# Minibinder mutations against a Lactiplantibacillus bacteriocin immunity protein

The target was a bacteriocin immunity protein from Lactiplantibacillus.

Target sequence: MMKQQQKLARLTTVNQLLEQLNTSVPIEKVEIRKLISQAYATINQPDSVTKRYQQIPDAINELIGQLQVMAVAKKYHFSSEQDQLIANLTTSTNKMFAHGWYGLIAMSGIGK

Starting binder: SEQKEVILEIVEDFFEKAKNSGSKDELQDELVEKYSKEAEKVGLTKLDVQRYIDAVTYLTKGKAELIEETLDKLFQ

All structures and binding outcomes here were computed, and none was measured.

## Helix 3 and the edges of the interface

Trial 1 made Y52→L/Y58→K in binder helix 3, where Y52 lay against target V72 and Y58 covered target E62, G65 and Q66. Under these mutations, predicted binding was far worse. The variant could not be placed confidently on the target. A flexible lysine may cover the flat patch at G65 poorly compared with a ring, but neither mutation was tested alone.

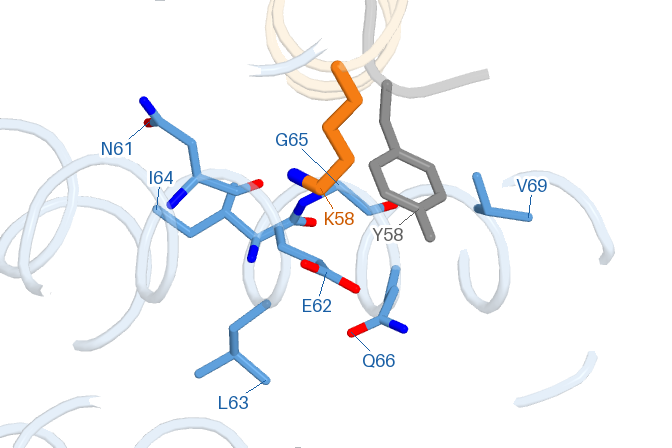
Y58→K laid onto the earlier pose near target E62, G65 and Q66, with the old side chain gray, the new one orange and target residues blue. The close-ups each come from a single predicted structure, whose polar contacts are dashed; the discussion ignores those that don't recur across predictions.

Trial 2 made S23→T in a binder loop, where the serine grazed target N94. The computed affinity did not appreciably move, and the mutation was dropped. Threonine rested more fully on N94, but an extra methyl group at the edge probably buried too little to matter.

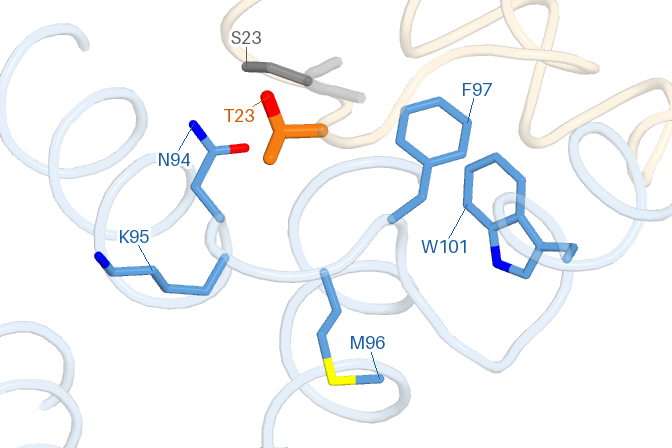
S23→T with target N94, K95, M96, F97 and W101.

Trial 3 made F14→L/L27→V. F14, in helix 1, brushed target I105, while L27, in helix 2, had no consistent target contact. In terms of predicted binding, the pair made the binder inferior to the starting design. The binder shifted, with L14 meeting target W101 and V27 still lacking a steady partner. Shrinking both hydrophobic side chains may have loosened the binder's own packing.

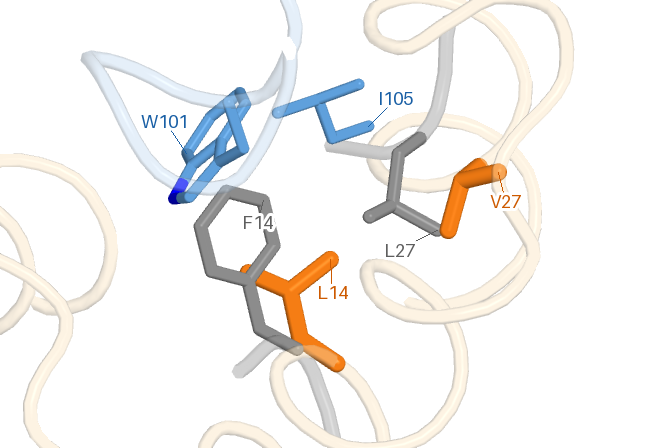
F14→L/L27→V with target W101 and I105.

Trial 4 made L47→K/L59→R in helix 3. L47 only just reached target D83, and L59 sat against target V69. Introduced into the starting design, the mutations produced a large loss in predicted binding, and no reliable pose emerged. A charge facing nonpolar V69 was a plausible cause, although K47 may also have contributed.

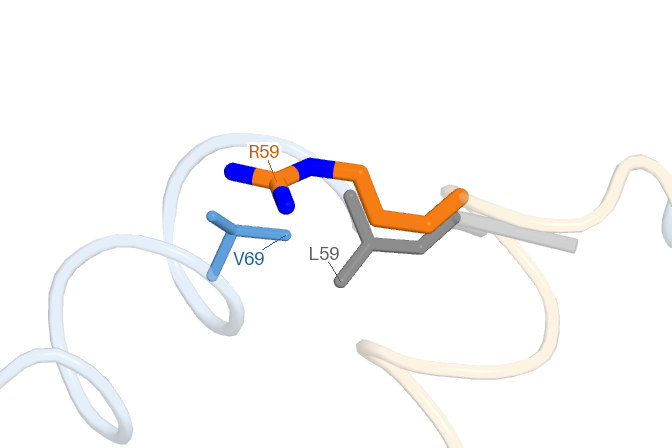
L59→R with target V69.

## Around target Q68 and V72

Trial 5 made Y52→R, replacing the helix 3 ring that touched target V72. The binder bearing it was predicted to stick about as well as the starting design, which was retained. R52 still lay on V72, and binder R51 gained a hydrogen bond to target Q68. The aliphatic stem of arginine presumably stood in for the ring.

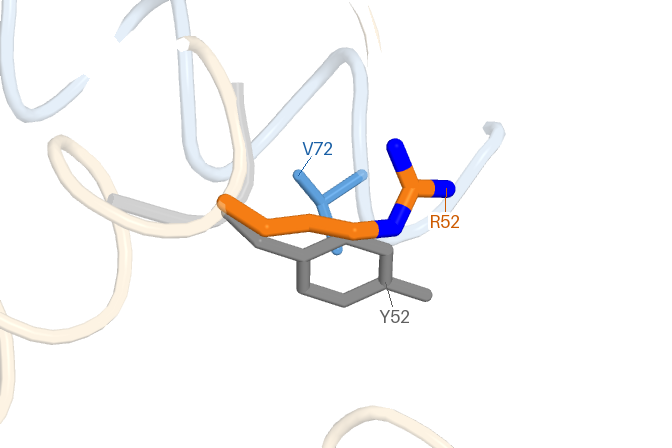
Y52→R with target V72.

Trial 6 made K24→R/R51→Y. Loop residue K24 lightly touched target N61, T90 and N94. R51, in helix 3, lay across target Q68 and A71 and formed a salt bridge with target D83. Owing to these mutations, the modelled complex weakened greatly and had no dependable geometry. Tyrosine cannot supply the positive charge that paired with D83, which seemed a likelier cause than the conservative loop change, though the trial did not separate them.

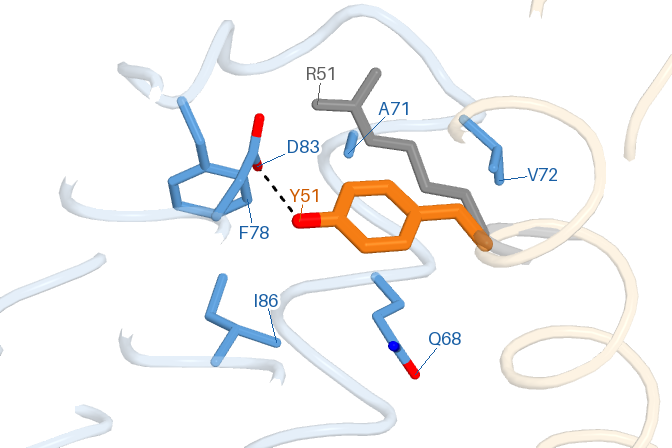
R51→Y with target Q68, A71, V72, F78, D83 and I86.

Trial 7 made Y52→H, again at the tyrosine resting on target V72. Under this mutation, predicted binding was essentially unaffected, so it was not kept. Histidine preserved the V72 contact, and binder R51 again gained a hydrogen bond to target Q68. Quite different side chains could apparently cover this valine.

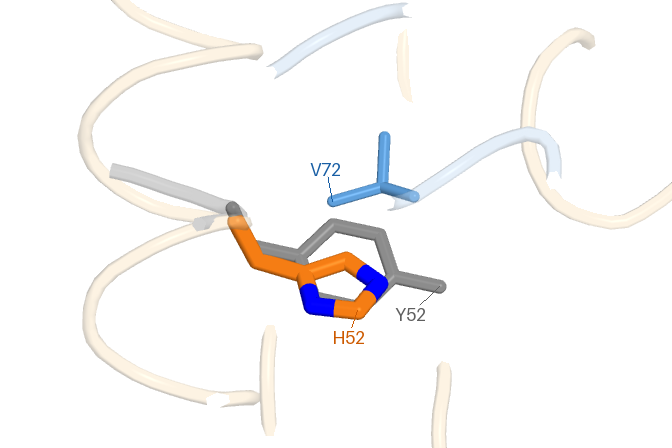
Y52→H with target V72.

Trial 8 made D54→I in helix 3. The aspartate lay against target I64 and Q68 and hydrogen-bonded to the latter. The computed affinity moved upward, and this variant became the best design so far. The binder repositioned, bringing I54 against target Q68 and W101, while binder R51 picked up a hydrogen bond to Q68. Burying a carboxylate carries a desolvation cost, so a branched hydrophobic residue probably suited this partly nonpolar surface better, especially as Q68 still had a polar partner.

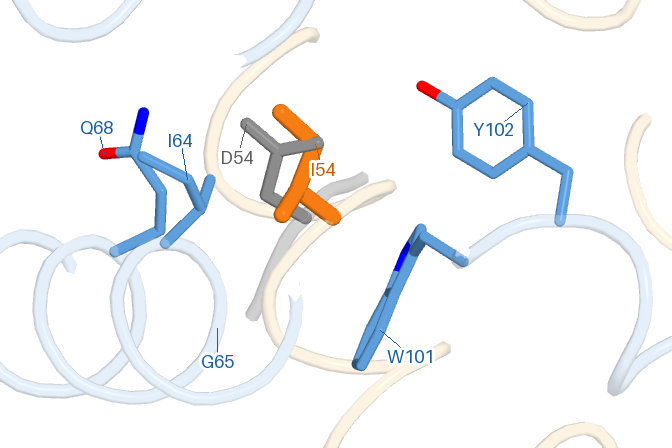
D54→I with target I64, G65, Q68, W101 and Y102.

## The binder's loops and helix 2

Trial 9 added K24→R to the I54 design, in which this loop lysine leaned on target Y102. In predicted binding, the variant was on par with the best design so far, and it was set aside. R24 kept the Y102 contact and hydrogen-bonded to target N61, T93 and the backbone of T90, while binder K19 reached target G109. The new hydrogen bonds may simply have replaced bonds to water.

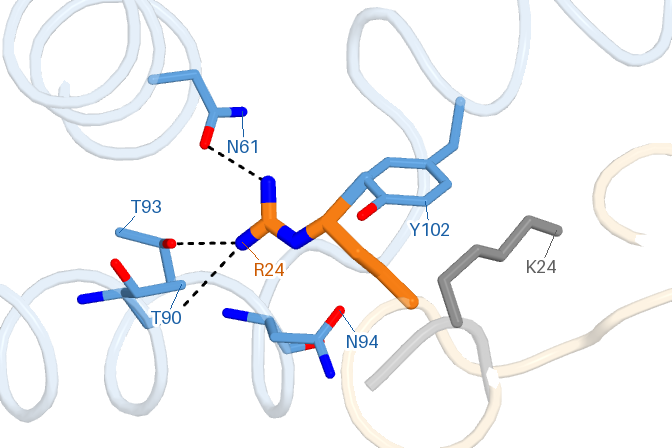
K24→R with target N61, T90, T93, N94 and Y102.

Trial 10 made K63→R in the loop after helix 3, where the lysine skimmed target S108. Introduced into the best design so far, it produced no net change in predicted binding and was not carried forward. R63 settled against target G109, probably too marginal a contact to matter when the charge stayed the same.

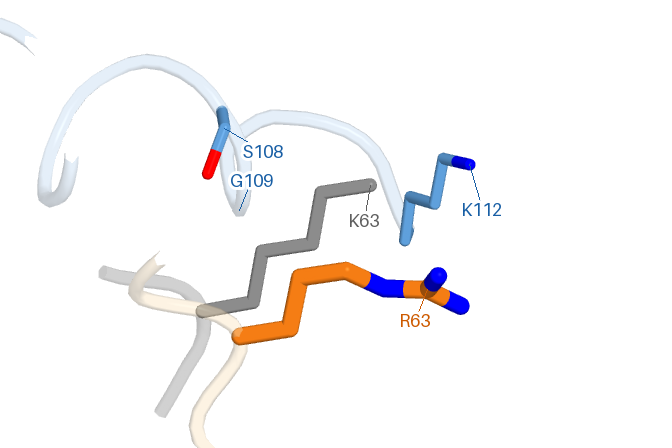
K63→R with target S108, G109 and K112.

Trial 11 made D25→K/Y52→W. D25, in helix 2, hydrogen-bonded to target N94, and Y52, in helix 3, still touched target V72. The binder bearing both was predicted to stick far better than the best design so far, and they were carried forward with I54.

W52 stayed on V72, but the pose changed. K25 lay along target S108, G109 and K112, despite the like charge on K112. Binder Q28 met S108 and hydrogen-bonded to the G109 backbone, and binder L47 reached target I110, while binder F14 and K24 left target Y102. The benefit plausibly came from engaging the target's C-terminal loop more fully, but it could not be assigned to either mutation alone.

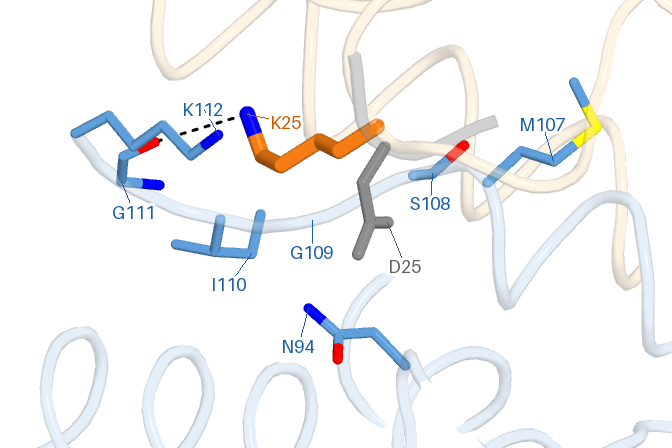
D25→K with target N94 and the stretch from M107 to K112.

## The target's E62–V72 helix and C-terminal end

Trial 12 made S23→A/Y58→D. Loop residue S23 grazed target M107. Y58 now spanned target E62, G65, Q66, V69, W101 and I105, with a hydrogen bond to E62. Owing to the pair, the predicted complex weakened sharply, and no trustworthy placement was found. Aspartate would leave much of that surface uncovered and put a negative charge near E62. This fitted trial 1 in suggesting a need for the ring, although both trials included a second mutation.

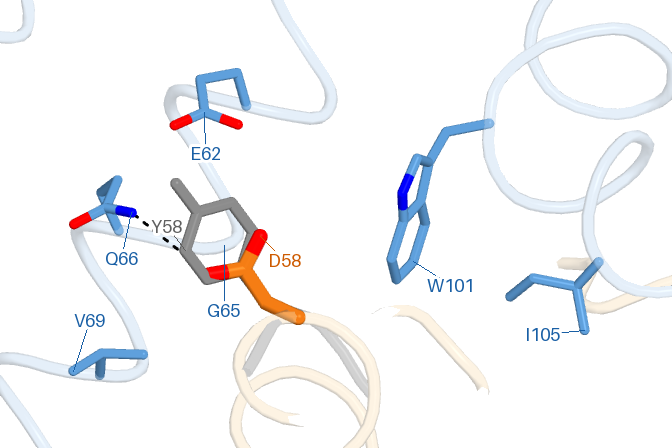
Y58→D with target E62, G65, Q66, V69, W101 and I105.

Trial 13 made S23→E/A55→V. S23 was in faint contact with target M107, and A55, in helix 3, nestled among target Q68, V69 and V72. Under these mutations, predicted binding was far worse. E23 had no steady partner, and V55 kept the alanine's neighbours. Binder K24 gained packing against target L104, as did binder R51 against Q68 and V72, but binder Q50 lost target I110 and binder I54 lost target I64. Valine may have wedged apart closely fitting helices, though an effect of the glutamate could not be excluded.

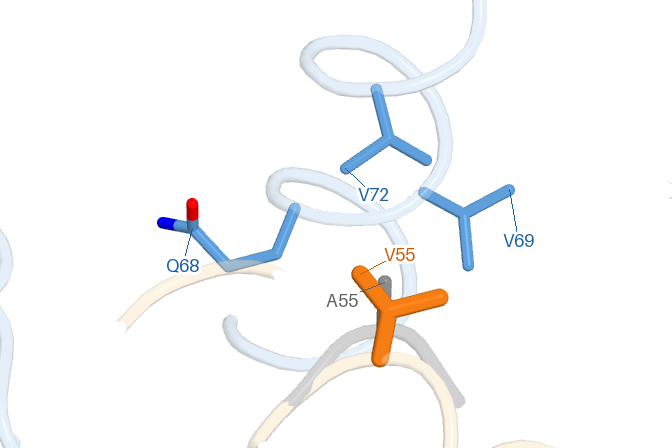
A55→V with target Q68, V69 and V72.

Trial 14 made G22→W at a loop glycine that just reached target M107. The computed affinity moved downward. W22 only brushed target H99, and the binder shifted. Binder K24 met target I105 and binder R51 lay against target Q68, but binder Q28 lost its hold on target S108 and G109, and binder L47 left target I110. Replacing a flexible glycine with a bulky ring probably pushed the binder off the C-terminal loop.

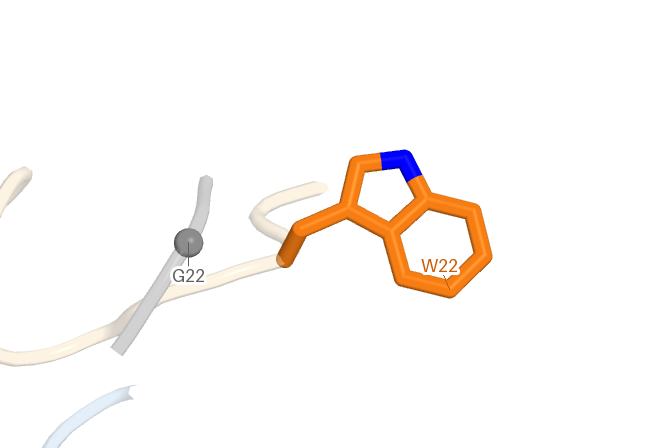
G22→W, with no target residue near enough to be drawn.

Trial 15 made D29→N/R51→H. D29, in helix 2, scarcely touched target K112, while R51 hydrogen-bonded to target Q68 and paired with target D83. In predicted binding, the variant was far inferior to the best design so far, and its position on the target was uncertain. Histidine is shorter than arginine and mostly neutral, so the salt bridge was probably lost. As in trial 6, the change at 51 was not isolated.

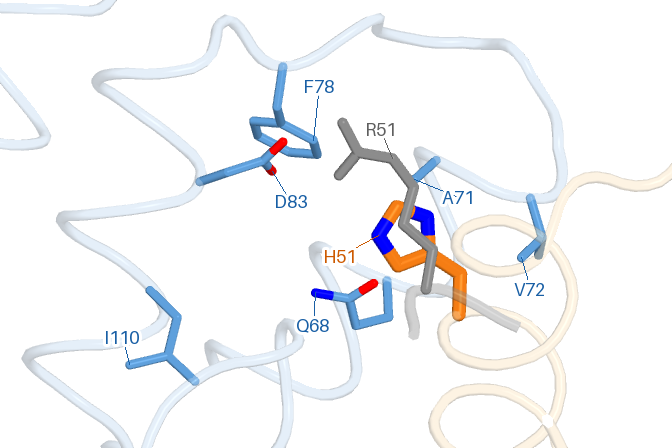
R51→H with target Q68, A71, V72, F78, D83 and I110.

Trial 16 made L47→A/I54→T in helix 3. L47 rested on target I110, and I54 touched target I64, Q68, S108, G109 and I110. Introduced into the best design so far, the pair produced a large loss in predicted binding and left no credible pose. Both mutations removed hydrophobic bulk beside I110, which likely undermined the packing where the target's helix and terminal loop met the binder.

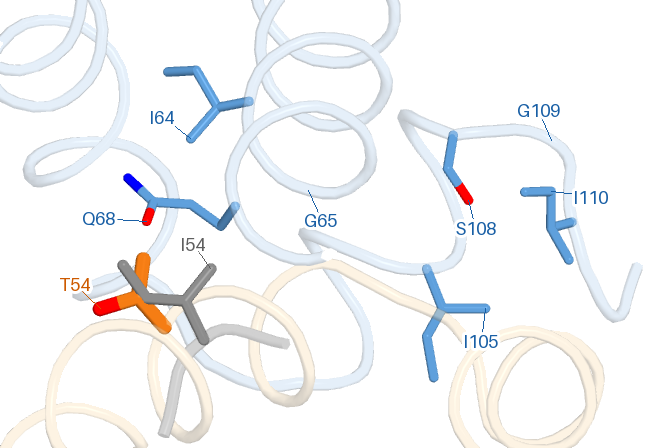
I54→T with target I64, G65, Q68, I105, S108, G109 and I110.

## The whole interface

The best design overall came from trial 11 and carried D25→K/Y52→W/D54→I. It was predicted to bind far better than the starting design, with a confidently modelled interface.

Final binder: SEQKEVILEIVEDFFEKAKNSGSKKELQDELVEKYSKEAEKVGLTKLDVQRWIIAVTYLTKGKAELIEETLDKLFQ

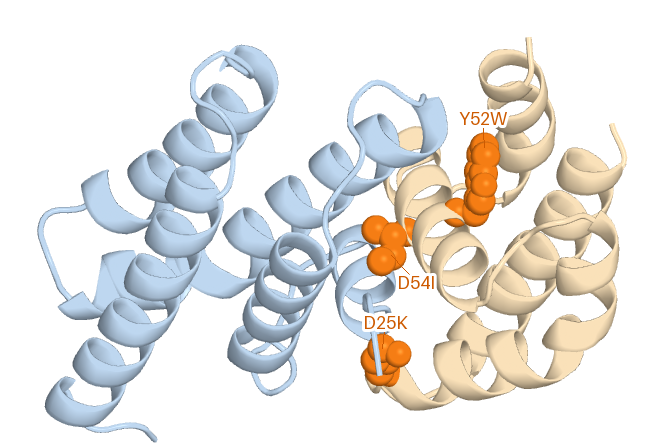
The final complex, with the target pale blue, the binder pale orange and the side chains changed by D25→K/Y52→W/D54→I as orange spheres.

The predictions favored an interface carried by binder helix 3, lying along the target helix from E62 to V72. The clearest preference was for hydrophobic isoleucine over aspartate at binder position 54. Paired mutations also pointed to a long, positive side chain at 51 for target D83, a small one at 55, an aromatic ring at 58 over target G65, and leucines at 47 and 59 for target I110 and V69. Binder position 52 accepted tyrosine, arginine or histidine about equally. Tryptophan there, together with K25, favored a pose in which binder K25, Q28 and L47 held the target's C-terminal loop.

The predictions argued against charge at binder positions 58 and 59, loss of the arginine at 51, added bulk at 22 or 55, and trimming the hydrophobic pairs 14/27 or 47/54, though only the change at 22 was tested alone. Conservative loop mutations at 23, 24 and 63 added contacts without improving predicted binding.